# Shaping a minibinder against a mucin-binding protein

How does a small protein hold on to the edge of a β-sheet? Such an edge offers backbone hydrogen bonds, which almost any strand could supply, while the side chains around it mix nonpolar patches with charges that prefer water. That is the problem posed by our target, a mucin-binding protein from Pediococcus pentosaceus, or possibly one domain of it.

Target sequence: FDAVQSPDVDGYFTLNTSVAGKTVTDPQKQADFEDTVIYYKSSQDVTPDDPKTPDTPVNPSDPDSPDYPDGVDYDDLNADVKETVHYVDENGKELADTYTKTVHYTRTAHVTFDKNGNATVTYSDWSADGSFDAVQSPDVDGYFTLNTSVAGKTVT

Our starting binder, 67 residues long: RRYTARISRSNPTVEEAVATFRAALAEAEASGDPDPEVVVDVEPEEDAGDGTPYVFYLPKDSPYRRQ

A model of the two together, with the target as the first chain:
Amino acid sequence: FDAVQSPDVDGYFTLNTSVAGKTVTDPQKQADFEDTVIYYKSSQDVTPDDPKTPDTPVNPSDPDSPDYPDGVDYDDLNADVKETVHYVDENGKELADTYTKTVHYTRTAHVTFDKNGNATVTYSDWSADGSFDAVQSPDVDGYFTLNTSVAGKTVT
Amino acid sequence: RRYTARISRSNPTVEEAVATFRAALAEAEASGDPDPEVVVDVEPEEDAGDGTPYVFYLPKDSPYRRQ
């Protein structure tokens, strides 16, 4: 058989861009193969609450579907940032309970497949579930501090 | 005169923070300044990493707070 080019469909791609010459032992099966060109979406999002495993099919029911690339697992889409404030004397002895806060950051992966099934990943901006605001330092009897607060920070 | 301890916001050890603070105290003492002010400045953090700032306390009778 001569190679047959599958038609382009906007927003989709196929791994069967042509039907290469194959030995056909059943003409009915040949016709069925040509009638069943499978198209896959060129663009897919991976969200931080449903991360994917690289090198697994994007469609688990279709093992011939393209694999997820690197960059879509939990750690690619999720990050925790922790701030810990220690309240100490001049020798480093703790004088008050440590302050802690963790802010969780998420982003979405935008996966784009080319016509050969090769993946490119881009990301949304990081989104935060909170912020690091200024933290007031506790009063400690018999002591003073010039850092009555610790300034907030912006994480990007 | 103001003597500043610049303490990293990003994960110093307590030993590093104490050494930095005590260096500012020592500079103030060695200067012979009759009215020293020792200030702790927690450096701004421009990255997304974890932060471990240290807030230093001195006894109320310490000369280093008063201006």
């Amino acid at each position: 058989f001569d190679a047959v080019q599958s038609p382009d469909v906007d927003g989709y791609f196929t791994l069967n861009t042509s039907v290469a010459g194959k030995t056909v032992t059943d003409p009915q099966k040949q016709a069925d193969f040509e009638d069943t060109v499978i198209y896959y979406k060129s663009s897919q999002d991976v969200t931080p609450d449903d991360p994917k495993t690289p090198d697994t099919p994007v469609n688990p029911s279709d093992p011939d579907s393209p694999d997820y690339p690197d960059g879509v697992d939990y750690d690619d889409l999720n990050a925790d940032v922790k701030e810990t404030v220690h309240y100490v004397d001049e020798n480093g002895k703790e004088l008050a309970d440590t302050y802690t806060k963790t802010v969780h950051y998420t982003r979405t992966a935008h996966v784009t497949f080319d016509k050969n099934g090769n993946a490119t990943v881009t990301y949304s901006d990081w989104s935060a579930d909170g912020s690091f605001d200024a933290v007031q330092s506790p009063d400690v009897d018999g002591y003073f501090t010039l850092n009555t607060s610790v300034a907030g920070k912006t994480v990007t | 005169r103001r003597y500043t301890a610049r303490i990293s916001r990003s994960n110093p050890t307590v030993e590093e923070a104490v050494a930095t603070f005590r260096a500012a105290l020592a500079e103030a003492e060695a200067s012979g300044d009759p009215d020293p002010e020792v200030v702790v400045d927690v450096e701004p953090e421009e990255d997304a990493g974890d932060g471990t700032p240290y807030v230093f306390y001195l006894p109320k009778d310490s000369p280093y707070r008063r201006q």

The binder lays its third strand along target residues K82 to V88, and its first helix sits over the target loop at E90 to G92. Each variant is compared with the parent, the best design so far. All structures and binding effects here are calculated, and only experiments could confirm them.

## 1. Y54→L/F56→M

We begin on the binder's third strand, where Y54 rests against target H86 and V88, and F56 against V88 and E90. The predicted effect is strongly negative. The variant cannot be placed reliably on the target, so we have no new contacts to read. Losing both rings may remove too much surface, but we cannot divide the blame.

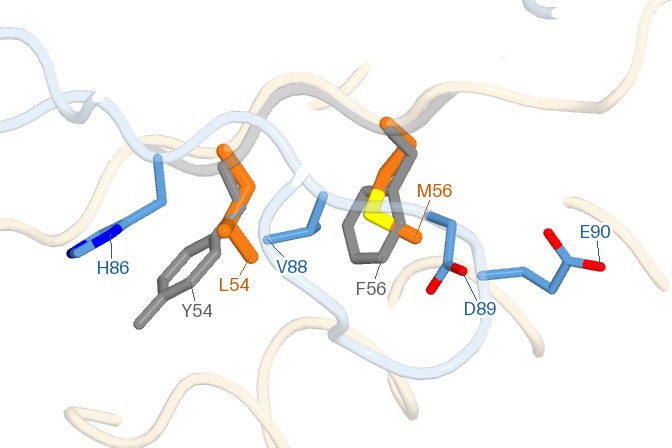
Y54→L/F56→M near target H86, V88 and E90, with old side chains in gray, new ones in orange and target residues in blue. Here and below, any dashes link polar atoms that lie close in one sampled model; the text counts only contacts that most of the models share.

## 2. Y57→L/R65→Y

Binder Y57 sits among target Y87, L95, V140 and Y143 to T145, and hydrogen-bonds to the P138 backbone. Binder loop residue R65 touches target F144. The prediction comes out about level, and we keep the parent. Leucine retains most of these neighbors but loses L95 and the P138 bond, while Y65 still meets F144. The pocket may tolerate leucine, or the substitutions may offset each other.

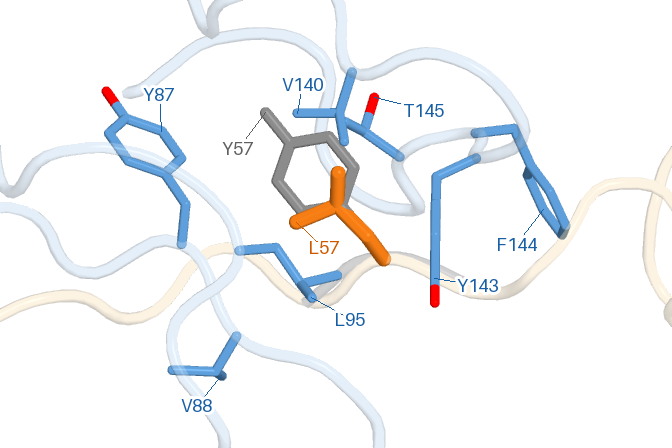
Y57→L among target Y87, L95, V140, Y143 and F144.

## 3. G51→A/P53→V

Early in the binder's third strand, G51 pairs with the backbone of target K82 and T84, while P53 pairs with H86 and touches V85 and V150. This variant is expected to enhance affinity, and it becomes the parent.

Those contacts survive, and V53 adds a backbone hydrogen bond to target T84. Proline has no amide hydrogen to donate; valine has one and suits a strand. Alanine is also less flexible than glycine. Better strand pairing is a plausible explanation, though neither substitution is tested alone.

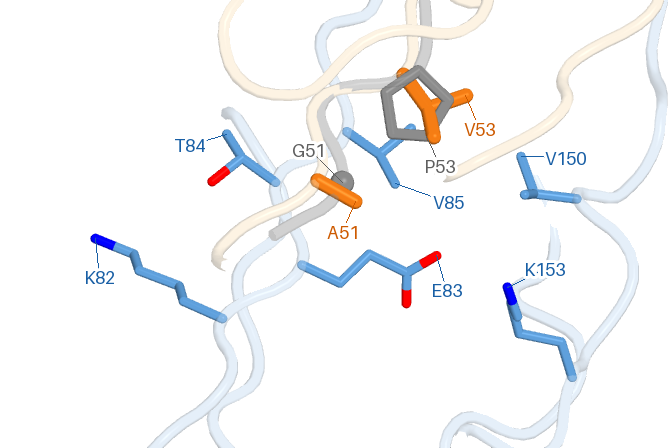
G51→A/P53→V beside target K82, T84, V85 and V150.

## 4. R6→Q

R6, on the binder's first strand, makes no lasting contact with the target. The variant comes out behind in the prediction. Glutamine makes none either, but elsewhere binder F21 loses target E90, and binder V40 loses its hydrogen bond to target N147. The effect is presumably indirect, and the contacts do not reveal its cause.

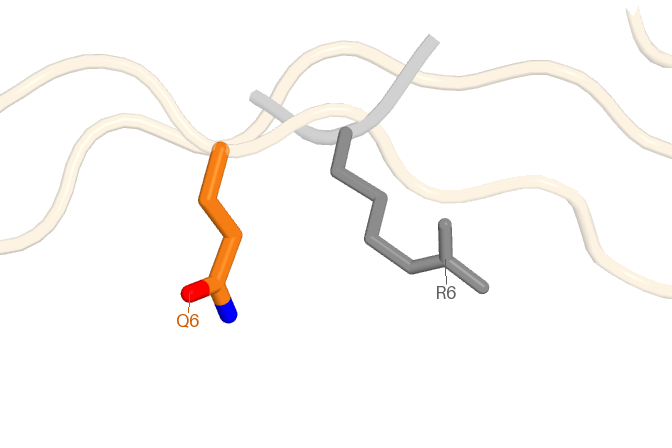
R6→Q, with no target residue near enough to show.

## 5. V38→W

On the binder's second strand, V38 only grazes target L146. Predicted affinity hardly moves, so the parent stays. Tryptophan does settle against L146, but the bond from binder V40 to target N147 disappears, perhaps cancelling any gain.

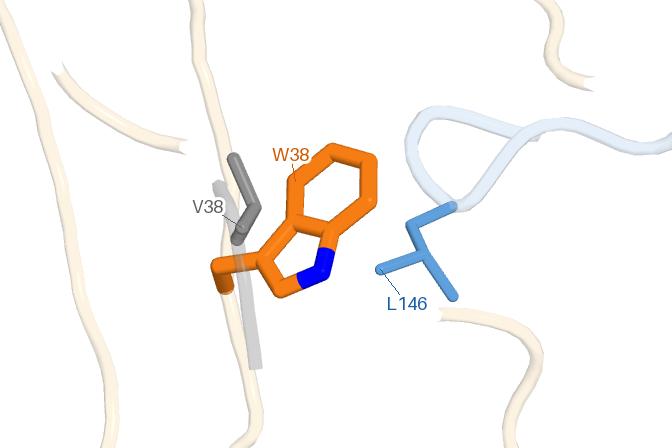
V38→W next to target L146.

## 6. R22→Y/D47→E

R22, on the binder's first helix, forms a salt bridge with target E90 and a hydrogen bond with N91. Binder loop residue D47 has no persistent partner on the target. Here the predicted effect is negative. Tyrosine leans on E90 but makes neither polar interaction, and E47 remains unengaged. Losing a positive charge beside a carboxylate is the likelier cause, though the pair is not separated.

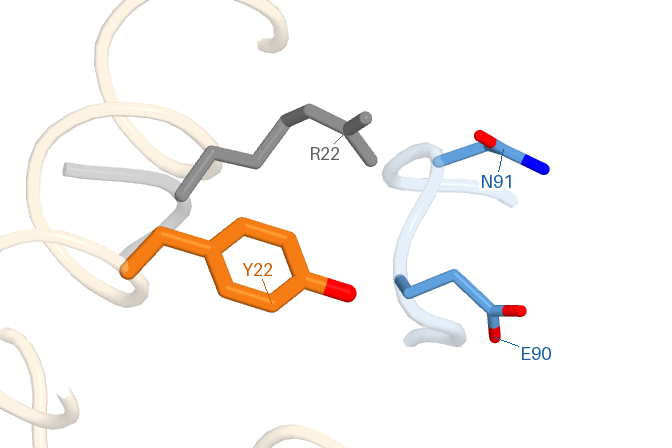
R22→Y near target E90 and N91.

## 7. F56→M

In this parent, binder F56 covers target V88, and its backbone bonds to T145 and L146. Methionine is expected to reduce affinity. It keeps V88 and the T145 bond, but the L146 bond is gone. A rigid ring may hold this stretch in place better than a flexible chain does.

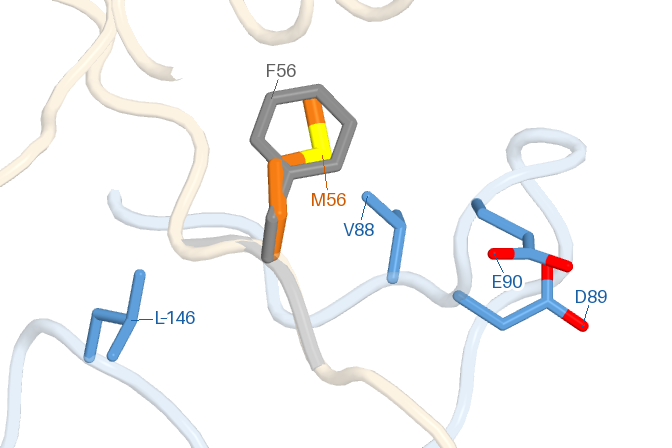
F56→M beside target V88, E90 and L146.

## 8. L25→D/Y54→L

L25, on the binder's first helix, brushes target E90, and binder Y54 lies across target H86 and V88. This variant falls far behind in the prediction. L54 reaches only H86, D25 has no stable target contact, and binder F21 loses E90. The shorter reach of leucine could matter, as could an acid that repels E90 or unsettles the helix.

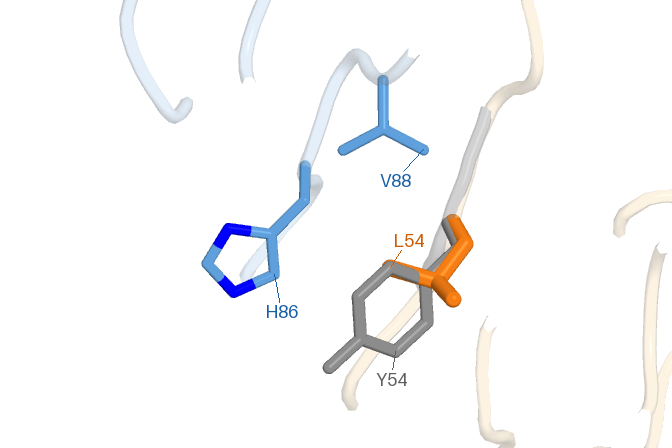
Y54→L alongside target H86 and V88.

## 9. V14→L

V14, also on the binder's first helix, touches target G92. The predicted effect is neutral, and the parent is retained. Leucine meets the same glycine, while binder Y54 loses target V88. With no side chain on G92, the extra carbon probably finds little to bury.

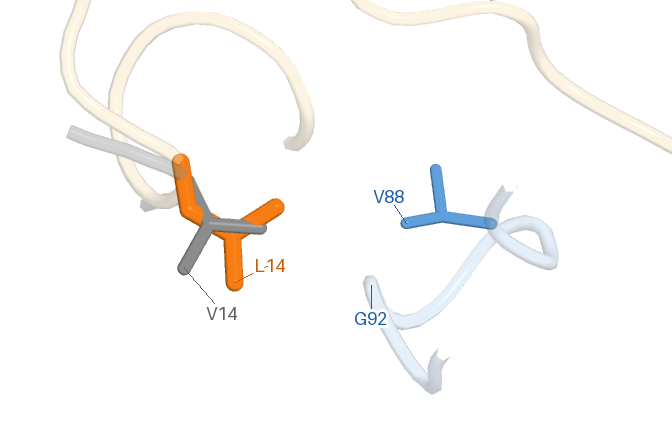
V14→L near target V88 and G92.

## 10. V42→L

V42 lies on the binder's second strand without regularly touching the target. Leucine comes out ahead in the prediction, and we carry it forward in a new parent.

L42 reaches target N147. Other contacts appear too: binder V40 with target L146, binder E45 with target K153, and binder F56 with target E90. The longer side chain seems to close a gap and may help seat its neighbors.

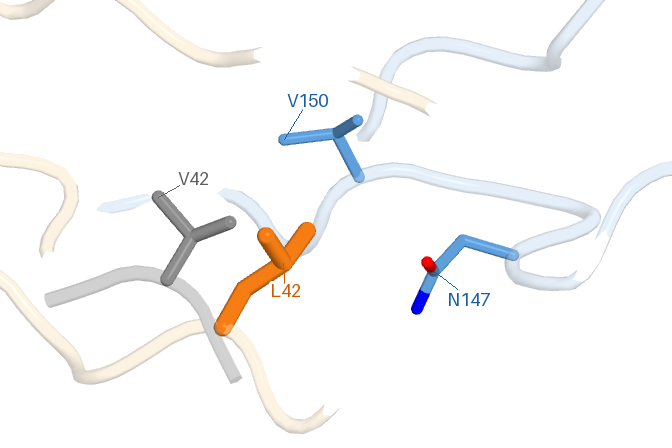
V42→L beside target N147 and V150.

## 11. Y54→F/L58→M

Back on the binder's third strand, Y54 touches target H86 and V88, while L58 touches E90, F144 and L146. The pair is expected to reduce affinity. Phenylalanine keeps the tyrosine's partners, whereas methionine lets go of E90. That points toward position 58, but the missing hydroxyl at 54 could also contribute.

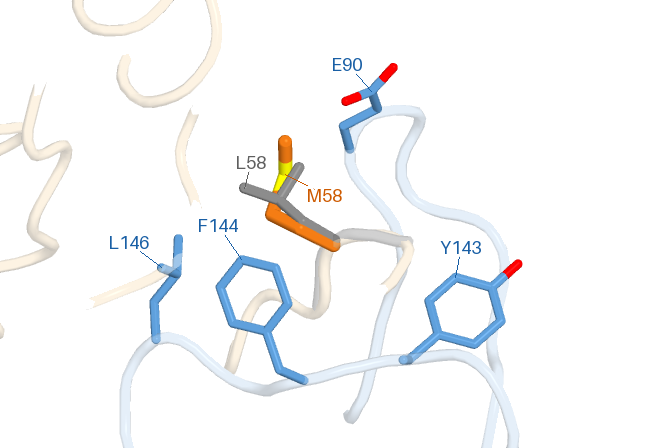
L58→M among target E90, Y143, F144 and L146.

## 12. F56→A

Binder F56 now contacts both target V88 and E90, alongside its backbone bonds. With alanine, the predicted effect is strongly negative. Only the bond to T145 remains, and binder L42 loses target N147. Taken with the methionine result, this suggests that both the size and the shape of the ring matter.

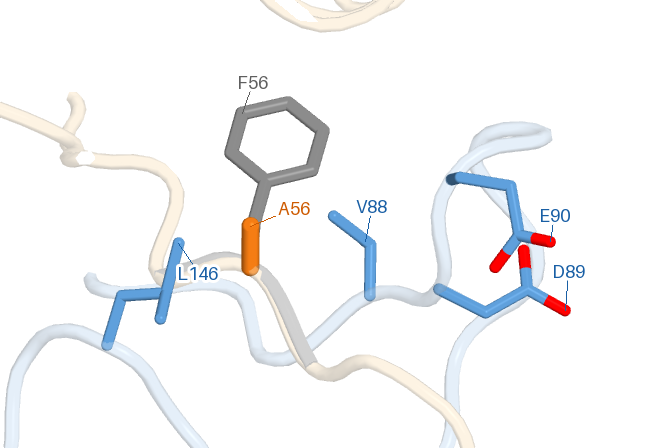
F56→A near target V88, E90 and L146.

## 13. V55→M

Binder V55 pairs with the backbone of target H86 and V88, and its side chain meets Y87. Methionine is expected to reduce affinity sharply. It keeps those contacts and adds N147 and V150, yet binder L42 loses N147 and binder R9 loses a salt bridge to target E83. The longer chain probably crowds a space that valine already fits. Touching more residues need not mean fitting better.

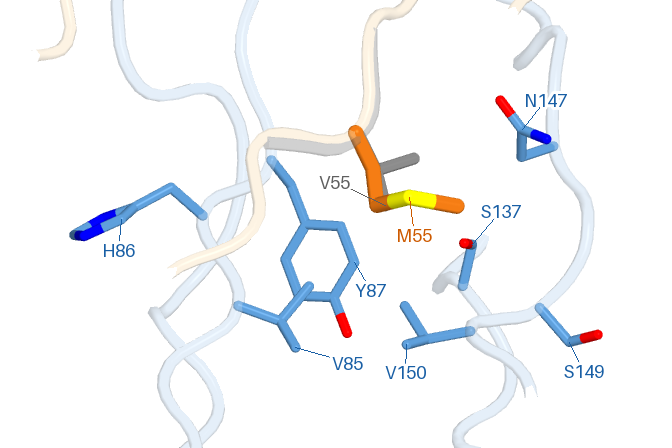
V55→M among target H86, Y87, N147 and V150.

## 14. V38→Y/R66→K

Binder V38 is at the fringe of target L146, and R66, in the binder's tail, lies against target F144. The variant comes out behind in the prediction. Tyrosine engages L146, but lysine leaves F144, and binder R9 loses its links to target E83 and A151. Since tryptophan was tolerated at 38, suspicion falls on the loss of arginine's flat guanidinium group, though this is only an inference.

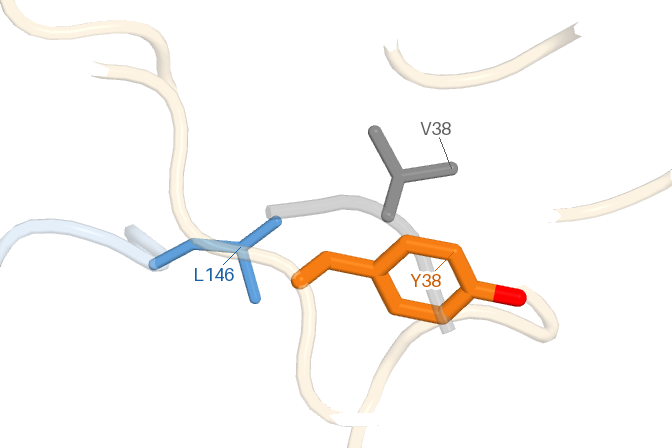
V38→Y next to target L146.

## 15. V38→I

Again we replace binder V38, with its marginal contact to target L146. The prediction is essentially unchanged, so we stay with the parent. Isoleucine makes fuller contact with L146 and leaves the other contacts intact. As with tryptophan, reaching L146 from here appears to add little.

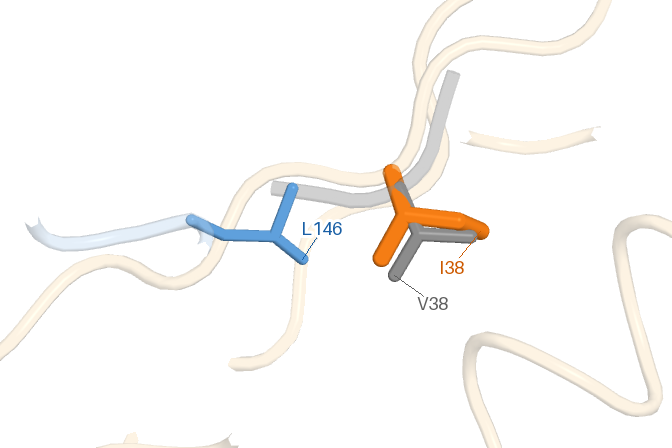
V38→I next to target L146.

## 16. D50→W/Q67→L

Binder D50, just before the third strand, rests against target K82 and hydrogen-bonds to its backbone. The binder's terminal Q67 skims target L146. The predicted effect is negative, and large. Tryptophan loses the hydrogen bond and only brushes V81 and K82, L67 finds no lasting partner, and binder E45 loses target K153. A small acid probably suits this lysine-bearing end of the site better than a bulky ring, although the two substitutions are not separated.

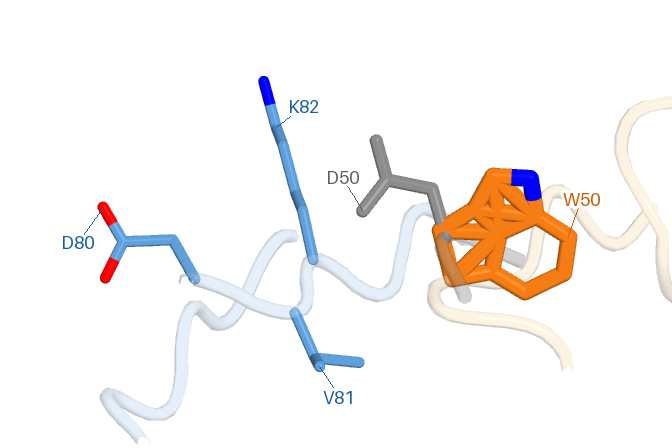
D50→W near target D80, V81 and K82.

## What this target wants

The best design is variant 10, which carries G51→A/P53→V/V42→L. It comes out far ahead of the start in the prediction, with a confidently modelled interface.

Its sequence: RRYTARISRSNPTVEEAVATFRAALAEAEASGDPDPEVVVDLEPEEDAGDATVYVFYLPKDSPYRRQ

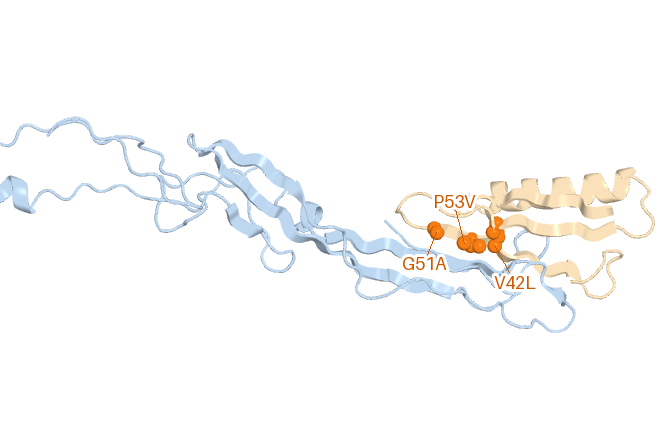
The final complex, with the target in pale blue, the binder in pale orange and the side chains changed from the start as orange spheres.

The predictions favor a binder strand that pairs continuously with target K82 to V88, with alanine and valine at binder positions 51 and 53 in place of glycine and proline. Along that strand, they favor a compact valine at 55 and phenylalanine at 56, over target V88. Tyrosine at 54 and leucine at 58 are worth keeping, on evidence from paired substitutions. Binder Y57 fills the pocket around target Y87 and Y143, where leucine may also serve, and leucine at 42 extends the interface to target N147.

Around this core, the models favor keeping the binder's charged residues: R22 at target E90, D50 at K82, R9 at E83 and R66 against F144, though none is tested alone. R6 is also best retained, despite lacking a steady partner. Extra bulk at 14 or 38 brings no predicted gain, and the changes to avoid most are lengthening 55 to methionine and removing the ring at 56.